# A nanobody against a transposase IS200-like domain-containing protein

The target was a transposase IS200-like domain-containing protein from a marine sediment metagenome.

Target sequence: MPRQKRKLGISKIYHIIARGNERKDIFLDDEDKNKFIQIITNKKKKNEYTLYAYCLMNNHLHLLLKEEEDNISRVMRRINTAYAYYFNKKYNRIGHVFQNRFRSEPVENDRYLISLVRYIHNNPVKAAT

Starting nanobody, numbered sequentially: QVQLVESGGGPVEAGGSLRLSCAASGRTSDIFLMAWFRQAPGKEREFLSVLLWPVNRTSIADSVKGRFTMSRDPAKITVYLQMNGLKPEDTAVYYCAALLTVNGVVNLDQGVELDWGQGTQVTVSS

The predicted pose of the binder on its target:
Amino acid sequence: MPRQKRKLGISKIYHIIARGNERKDIFLDDEDKNKFIQIITNKKKKNEYTLYAYCLMNNHLHLLLKEEEDNISRVMRRINTAYAYYFNKKYNRIGHVFQNRFRSEPVENDRYLISLVRYIHNNPVKAAT
Amino acid sequence: QVQLVESGGGPVEAGGSLRLSCAASGRTSDIFLMAWFRQAPGKEREFLSVLLWPVNRTSIADSVKGRFTMSRDPAKITVYLQMNGLKPEDTAVYYCAALLTVNGVVNLDQGVELDWGQGTQVTVSS
Repeated sequence: MPRQKRKLGISKIYHIIARGNERKDIFLDDEDKNKFIQIITNKKKKNEYTLYAYCLMNNHLHLLLKEEEDNISRVMRRINTAYAYYFNKKYNRIGHVFQNRFRSEPVENDRYLISLVRYIHNNPVKAAT
Repeated sequence: QVQLVESGGGPVEAGGSLRLSCAASGRTSDIFLMAWFRQAPGKEREFLSVLLWPVNRTSIADSVKGRFTMSRDPAKITVYLQMNGLKPEDTAVYYCAALLTVNGVVNLDQGVELDWGQGTQVTVSS
């Protein structure tokens, strides 16, 4: 089966979207979200990748991630596998948690940066509490 | 927090040019992006441009593309908005904004806020 190649960017910074299989929820409580964050910040080496931003929705997630010494496909496979193990164990499930393919767009796309800033501006803060 | 001080505004004739500056101080090592907005009287604040600090990557809103450009001086931790071909409808208060990381990352789930400068007035006469 031919693999569809990921778009590449000069900066190696990517907007990544990973989604639950069949659009099912992948985060059911705050413990699940915290576990995912623990997994993505617990690197094998300090300079494998850089995580700049994240947004964890119930059935999908967004990352802004810079590819460093490891390639983002391997990074995402490792992260998704570790989280799926946790999720399946916690909820007594078997099978895939994430869709097999994540989306990635290089940040060099002008519309991405504009969309990000507009999103931040239009979704004002609840964190100040 | 980062403190942002805009400068370079003022009166200008239609067709003229201005260069706005925004100098950052405080937690400048945490800057993830900086942006320019403007707010004309009686209107909502309008996005103009953004610079992604770690890689010096800029994007410009379509409404001002071709007339406005954004750049930076990393030694001074300063961004610029070069405005050419100014029109009376460009009359507004121009604001600088920054988004900082917390512990090296931005958590968008928690409704992050931009840090804002006080603004600088640009008035374009016909």

The structures and every effect on binding described here were computed predictions, with nothing measured.

## CDR2 and the target's sheet

The first step, V55D, was predicted to be advantageous. In CDR2, the valine had rested against target S11 and I13. Aspartate kept the I13 contact, hydrogen-bonded to target Y52 and formed a salt bridge with target K66, suggesting that this partly polar spot had more to offer a carboxylate than a hydrocarbon. Nearby, binder R57 shifted from target E108 to S11. This design became the template, the best so far and the basis for further swaps.

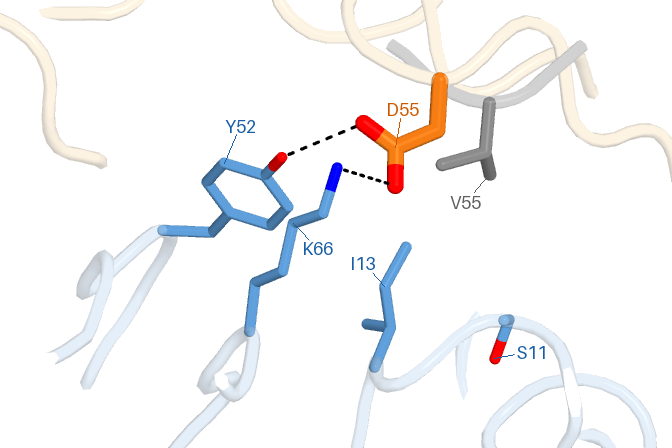
V55D beside target S11, I13, Y52 and K66, with the old side chain gray, the new one orange and target residues blue. In every panel, a dashed line is a polar contact in that particular model; the description keeps to bonds found in a majority of the models.

## CDR3 along the helix and the following loop

G111L+E113Y was predicted to be tolerated, with no real gain, so the template stayed. In CDR3, leucine firmed up the glycine's marginal contact with target V125. The glutamate had only grazed target I120 and P124, and the tyrosine merely brushed A128. Binder L33 also lost target V117, so the extra bulk bought little new interface.

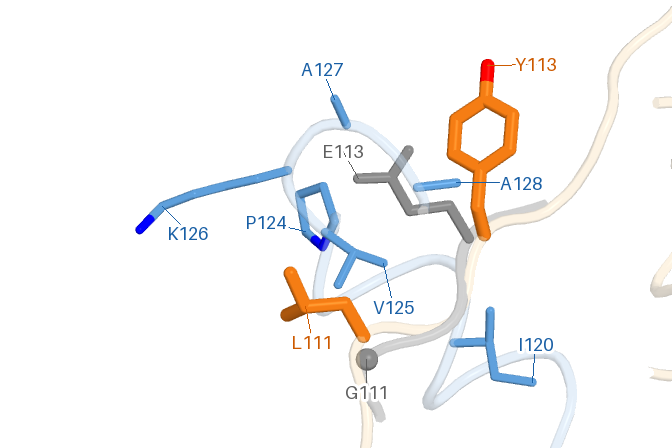
G111L+E113Y with target I120, P124, V125, K126 and A128.

E113Y alone was likewise predicted to be tolerated and was not kept. This time the ring lay against target K126, a fuller contact than the glutamate had made, while binder L33 again left target V117. One modest contact may simply have replaced another.

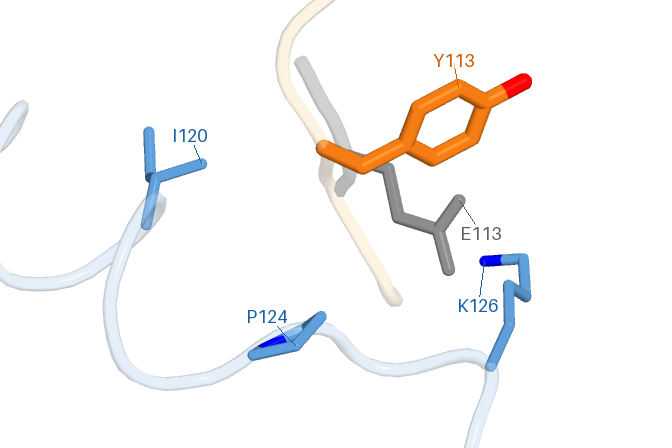
E113Y near target I120, P124 and K126.

The next step, L114I, was predicted to be damaging and was dropped. Both side chains met target I120 and H121 on the helix, so their partners did not explain the difference. Elsewhere, binder L108 gained target I120, while binder L33 and R57 lost V117 and S11. Branching closer to the backbone may have altered how CDR3 sat.

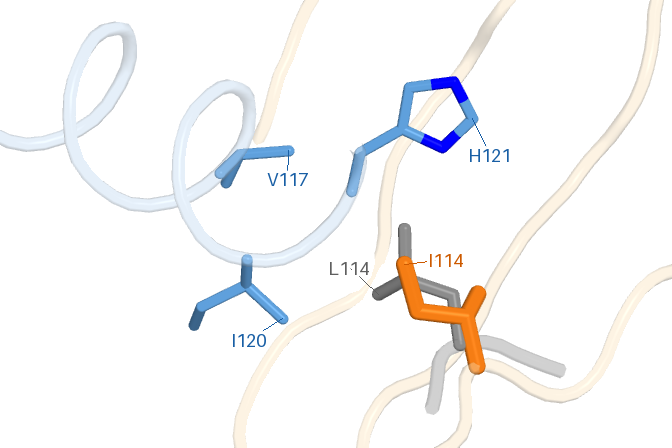
L114I against target V117, I120 and H121.

## CDR2 between sheet and helix

L52S was predicted to be severely damaging and was discarded. The CDR2 leucine had leaned on target L113. Serine still reached it, but binder D55 lost both its contact with target I13 and its hydrogen bond to Y52. A small hydroxyl probably filled this greasy space poorly and left the neighboring loop unsupported.

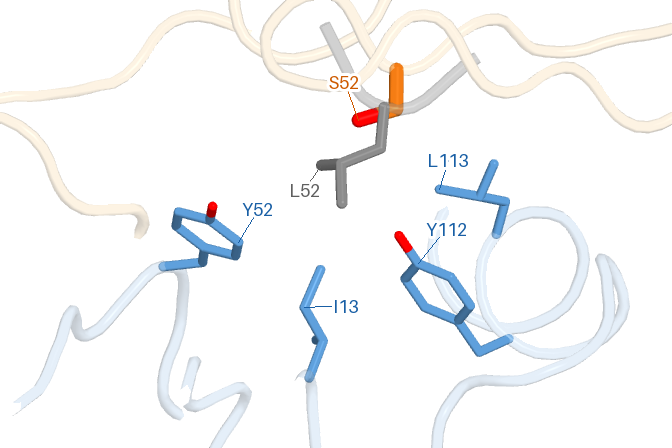
L52S among target I13, Y52, Y112 and L113.

At the same position, L52F was predicted to be tolerated, leaving the template unchanged. The ring kept target L113 and extended to I13, Y52 and L64, but binder D55 gave up its hydrogen bond to target Y52 and its salt bridge with K66. Taken with the serine, this suggested a need for hydrophobic bulk, with anything beyond leucine gained at a neighbor's expense.

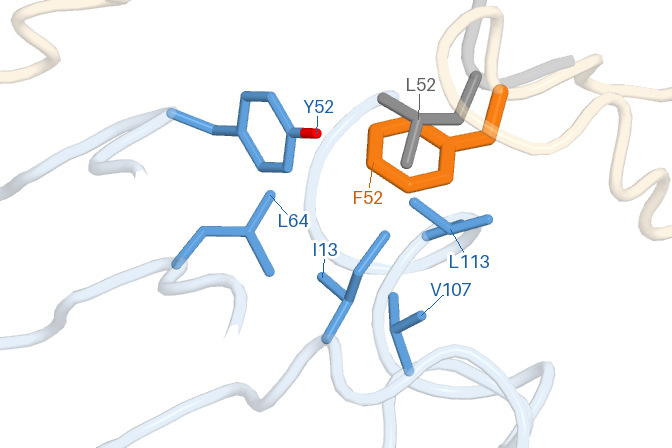
L52F among target I13, Y52, L64, V107 and L113.

## The strand edge and the helix face

V105I+D109G was predicted to be tolerated and was not carried forward. These CDR3 residues flanked the stretch that paired with the edge of the target's sheet. Isoleucine retained the valine's contacts with target L51 and Y54 but lost Y52. Glycine gave up the aspartate's hydrogen bond to the target L56 backbone and only skimmed Y54 and C55. That bond appeared dispensable, at least in this combination.

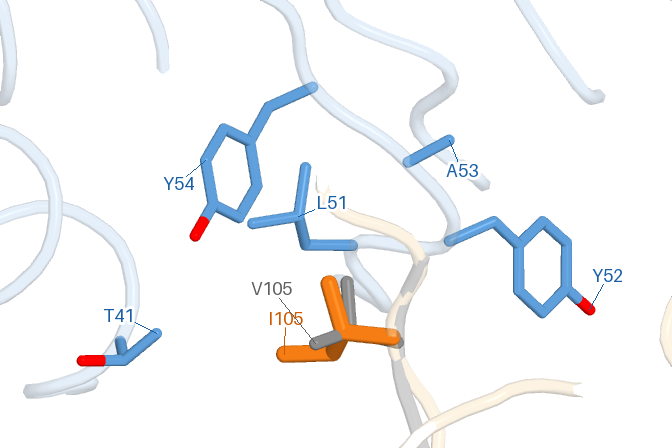
V105I beside target L51, Y52, A53 and Y54.

For F32Y+L114T, the prediction was severely damaging, and the template stood. Binder F32 in CDR1 had nestled against target Y52 and L64, and binder L114 against I120 and H121. The variant could not be placed reliably, so its contacts were unknown. Both swaps brought a hydroxyl into a largely nonpolar contact, and either could have been responsible.

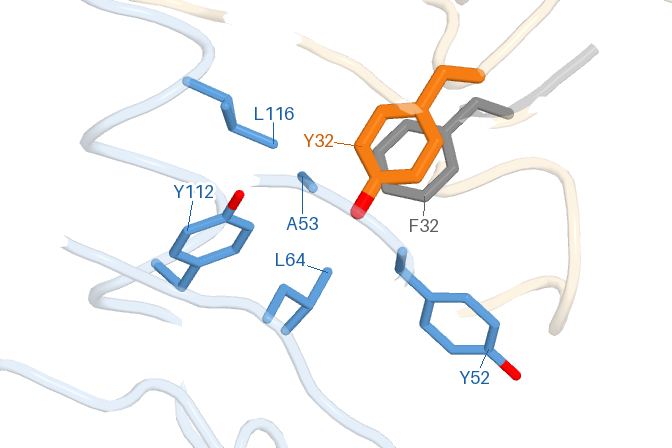
F32Y with target Y52, A53, L64, Y112 and L116.

R57T+L114F was predicted to be advantageous and became the new template. In CDR2, the arginine had touched target S11, whereas the compact threonine settled against E108 and L113. Phenylalanine kept the leucine's contacts with target I120 and H121 and added V117, plausibly covering the helix face more fully. Framework R45 gained a hydrogen bond to target H121, and binder L52 reached target I13 and V107, although binder D55 lost its hold on Y52 and K66. Neither swap was tried alone, so the credit belonged to the pair.

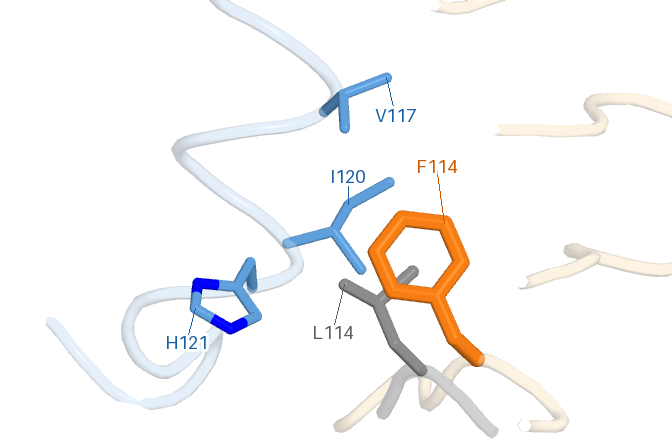
L114F against target V117, I120 and H121.

N107W was predicted to be strongly damaging and was rejected. The CDR3 asparagine had both lain against target Y54 and hydrogen-bonded to it. Tryptophan stayed on Y54 and reached target I37, but the bond disappeared, and binder V105 lost target Y52. A small polar group seemed to suit this strand edge better than a broad ring.

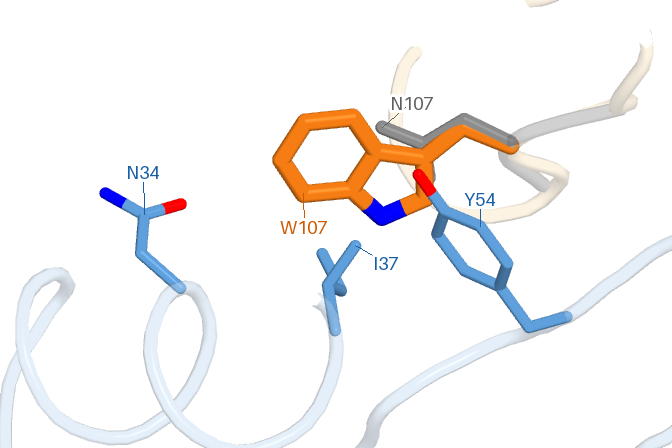
N107W near target N34, I37 and Y54.

## The loop after the helix

Tried again on the current template, G111L+E113Y was predicted to be advantageous and was adopted. Neither the glycine nor the glutamate had a lasting target contact in this background. Leucine now lay against target N123 and P124, while tyrosine covered N123, P124 and K126 and hydrogen-bonded to the P124 backbone. Between them, binder V112 gained a backbone hydrogen bond to target N123.

The same pair had made no real difference before R57T+L114F. Perhaps the neighboring F114 had positioned CDR3 so that these side chains could reach the target loop, though T57 could also have contributed.

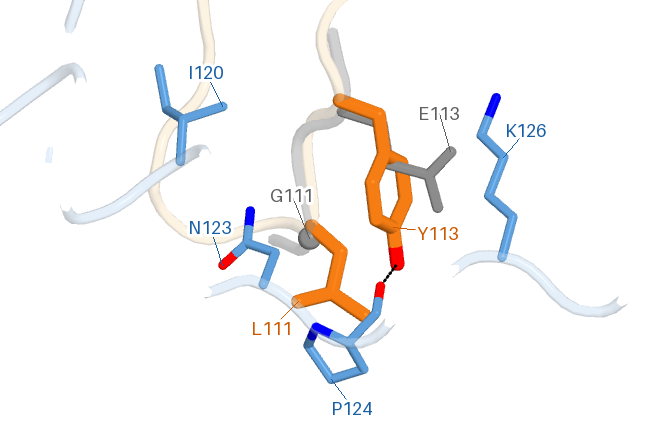
G111L+E113Y with target I120, N123, P124 and K126.

## Where CDR3 and CDR2 met the sheet

V106F+L108W was predicted to be heavily damaging, and the template was retained. Both CDR3 positions kept their backbone hydrogen bonds to the target strand. Phenylalanine added target L116 and I120 to the valine's A53 contact. Tryptophan kept C55 and L116 and reached Y112, but lost the leucine's side-chain contacts with Y54 and I120. Binder L52, V105 and L111 also lost contacts, so the two large rings may have crowded the space between sheet and helix.

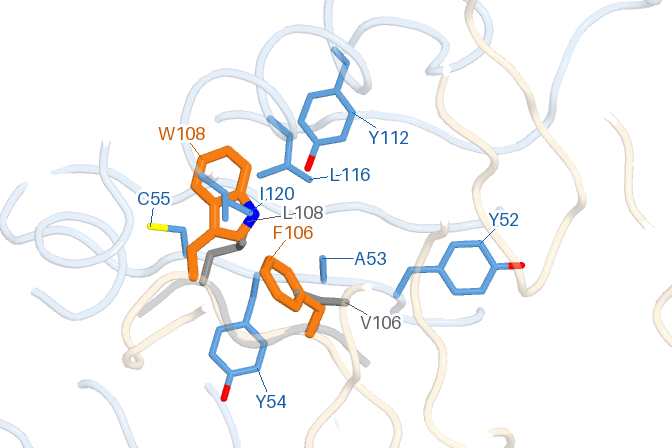
V106F+L108W with target Y52, A53, Y54, C55, Y112, L116 and I120.

D55V+G104Y was also predicted to be severely damaging and was set aside. By now binder D55 was hydrogen-bonding to target S11 and touching I13, despite the like charge of E108 nearby. Binder G104 in CDR3 lay lightly against target L51 and Y52. No dependable binding arrangement emerged for the variant. Since the starting design had accommodated valine at 55, suspicion fell more on the loss of glycine's small size and flexibility, but that swap was never isolated.

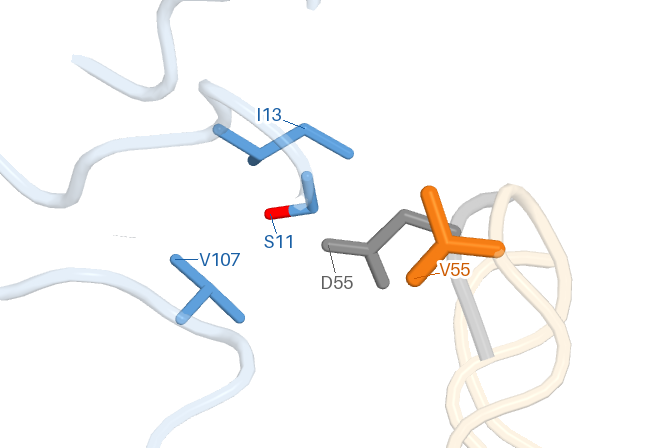
D55V beside target S11, I13 and V107.

The step F32N+D55N was predicted to be very damaging and was not kept. Asparagine at 32 scarcely reached target Y52 and lost L64, both partners of the phenylalanine. Asparagine at 55 kept target I13 but lost the hydrogen bond to S11, and binder L52 slipped off I13 and V107. Any relief from repulsion by target E108 was apparently outweighed.

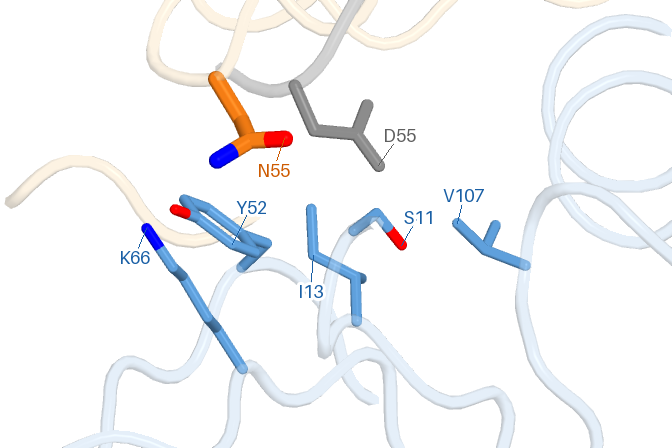
D55N with target S11, I13, Y52, K66 and V107.

F32L+L108F was predicted to be tolerated, and the template did not change. Leucine at 32 held target Y52 but fell short of L64. Phenylalanine at 108 preserved the leucine's contacts, including the backbone bond to target Y54, and added A53 and Y119. Meanwhile binder R45 and F114 lost target H121. Both positions evidently accepted another hydrophobe, although gains and losses could have cancelled.

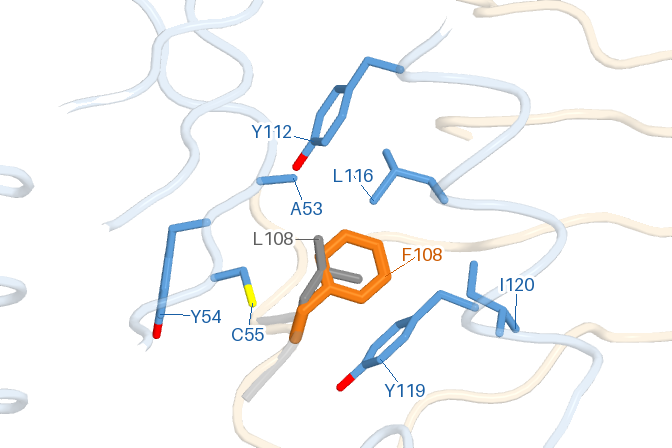
L108F among target A53, Y54, C55, L116, Y119 and I120.

## CDR3 from the helix to the strand

L111F+F114L was predicted to be damaging and was dropped. At 111, the ring moved to target V125, abandoning the leucine's partners N123 and P124. At 114, leucine kept only target I120, giving up V117 and H121. The hydrogen bonds from binder R45 to target H121 and from binder V112 to target N123 also vanished. This fitted the idea that F114 and L111 together seated this end of CDR3, without showing which mattered more.

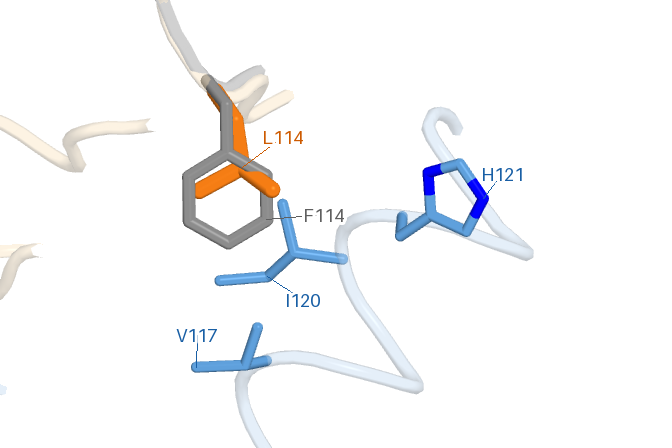
F114L against target V117, I120 and H121.

For N107P+V112N, the predicted effect was severely damaging, so the template remained. Proline still touched target Y54 but, like tryptophan earlier, lacked the asparagine's hydrogen bond to it. At 112, asparagine hardly met target I120, which the valine had rested on, and the backbone bond to N123 was lost. The pair probably loosened CDR3 at the strand and the helix together.

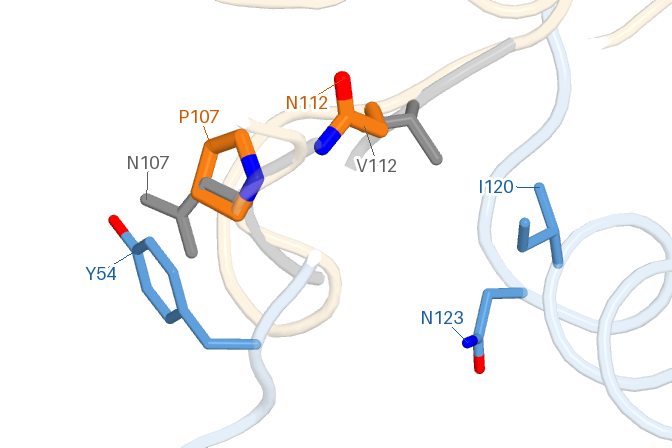
N107P+V112N with target Y54, I120 and N123.

L108P was predicted to be highly damaging and was rejected. The leucine had bonded through its backbone to target Y54 while its side chain touched Y54, C55, L116 and I120. The variant had no trustworthy placement on the target. Proline lacks an amide hydrogen and restricts the backbone, so it most likely disrupted the strand pairing, besides being too short to span sheet and helix.

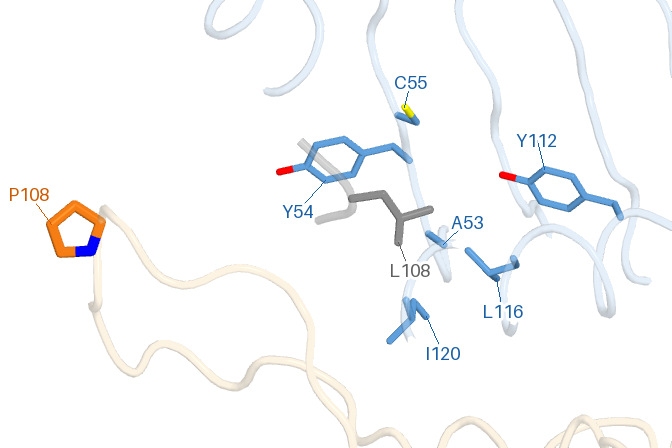
L108P laid onto the template's pose, with target A53, Y54, C55, L116 and I120.

## The whole interface

The best design carried V55D+R57T+G111L+E113Y+L114F. Together these swaps were predicted to be strongly advantageous over the starting nanobody, and the interface was modelled with confidence.

Final sequence: QVQLVESGGGPVEAGGSLRLSCAASGRTSDIFLMAWFRQAPGKEREFLSVLLWPDNTTSIADSVKGRFTMSRDPAKITVYLQMNGLKPEDTAVYYCAALLTVNGVVNLDQLVYFDWGQGTQVTVSS

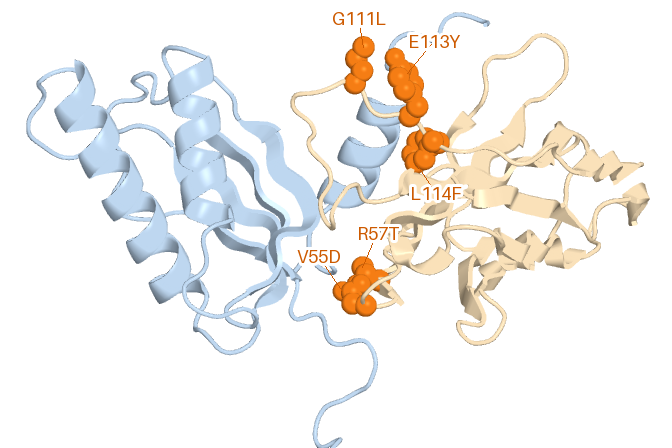
The final complex, with the target pale blue, the binder pale orange and the side chains that differ from the start as orange spheres.

## What this target wants from a binder

The predictions favored a CDR3 that paired with the target's strand edge, through backbone bonds from binder V106 to target Y52 and Y54 and from binder L108 to Y54. Position 107 did best as asparagine, hydrogen-bonding to target Y54, and 108 as leucine or phenylalanine, bridging sheet and helix. Positions 105 and 109 appeared more forgiving.

On the helix, the favored design covered target V117, I120 and H121 with binder F114, supported by V112 and framework F37, R45, F47 and W116. With T57 and F114 present, leucine at 111 and tyrosine at 113 extended the interface onto the target's N123 to K126 loop. In CDR1 and CDR2, the predictions favored leucine or phenylalanine at 32 and 52, over the nonpolar patch around target Y52, L64 and L113, and aspartate at 55 on its polar rim.

They argued against serine at 52, tryptophan at 107, proline at 108 and isoleucine at 114. On the weaker evidence of paired swaps, they also disfavored polar groups at 32, 112 and 114, bulk at 104, proline at 107, and large rings at 106 and 108 together. Extra contacts were seldom favored when they came at the cost of a hydrogen bond or a neighbor's fit.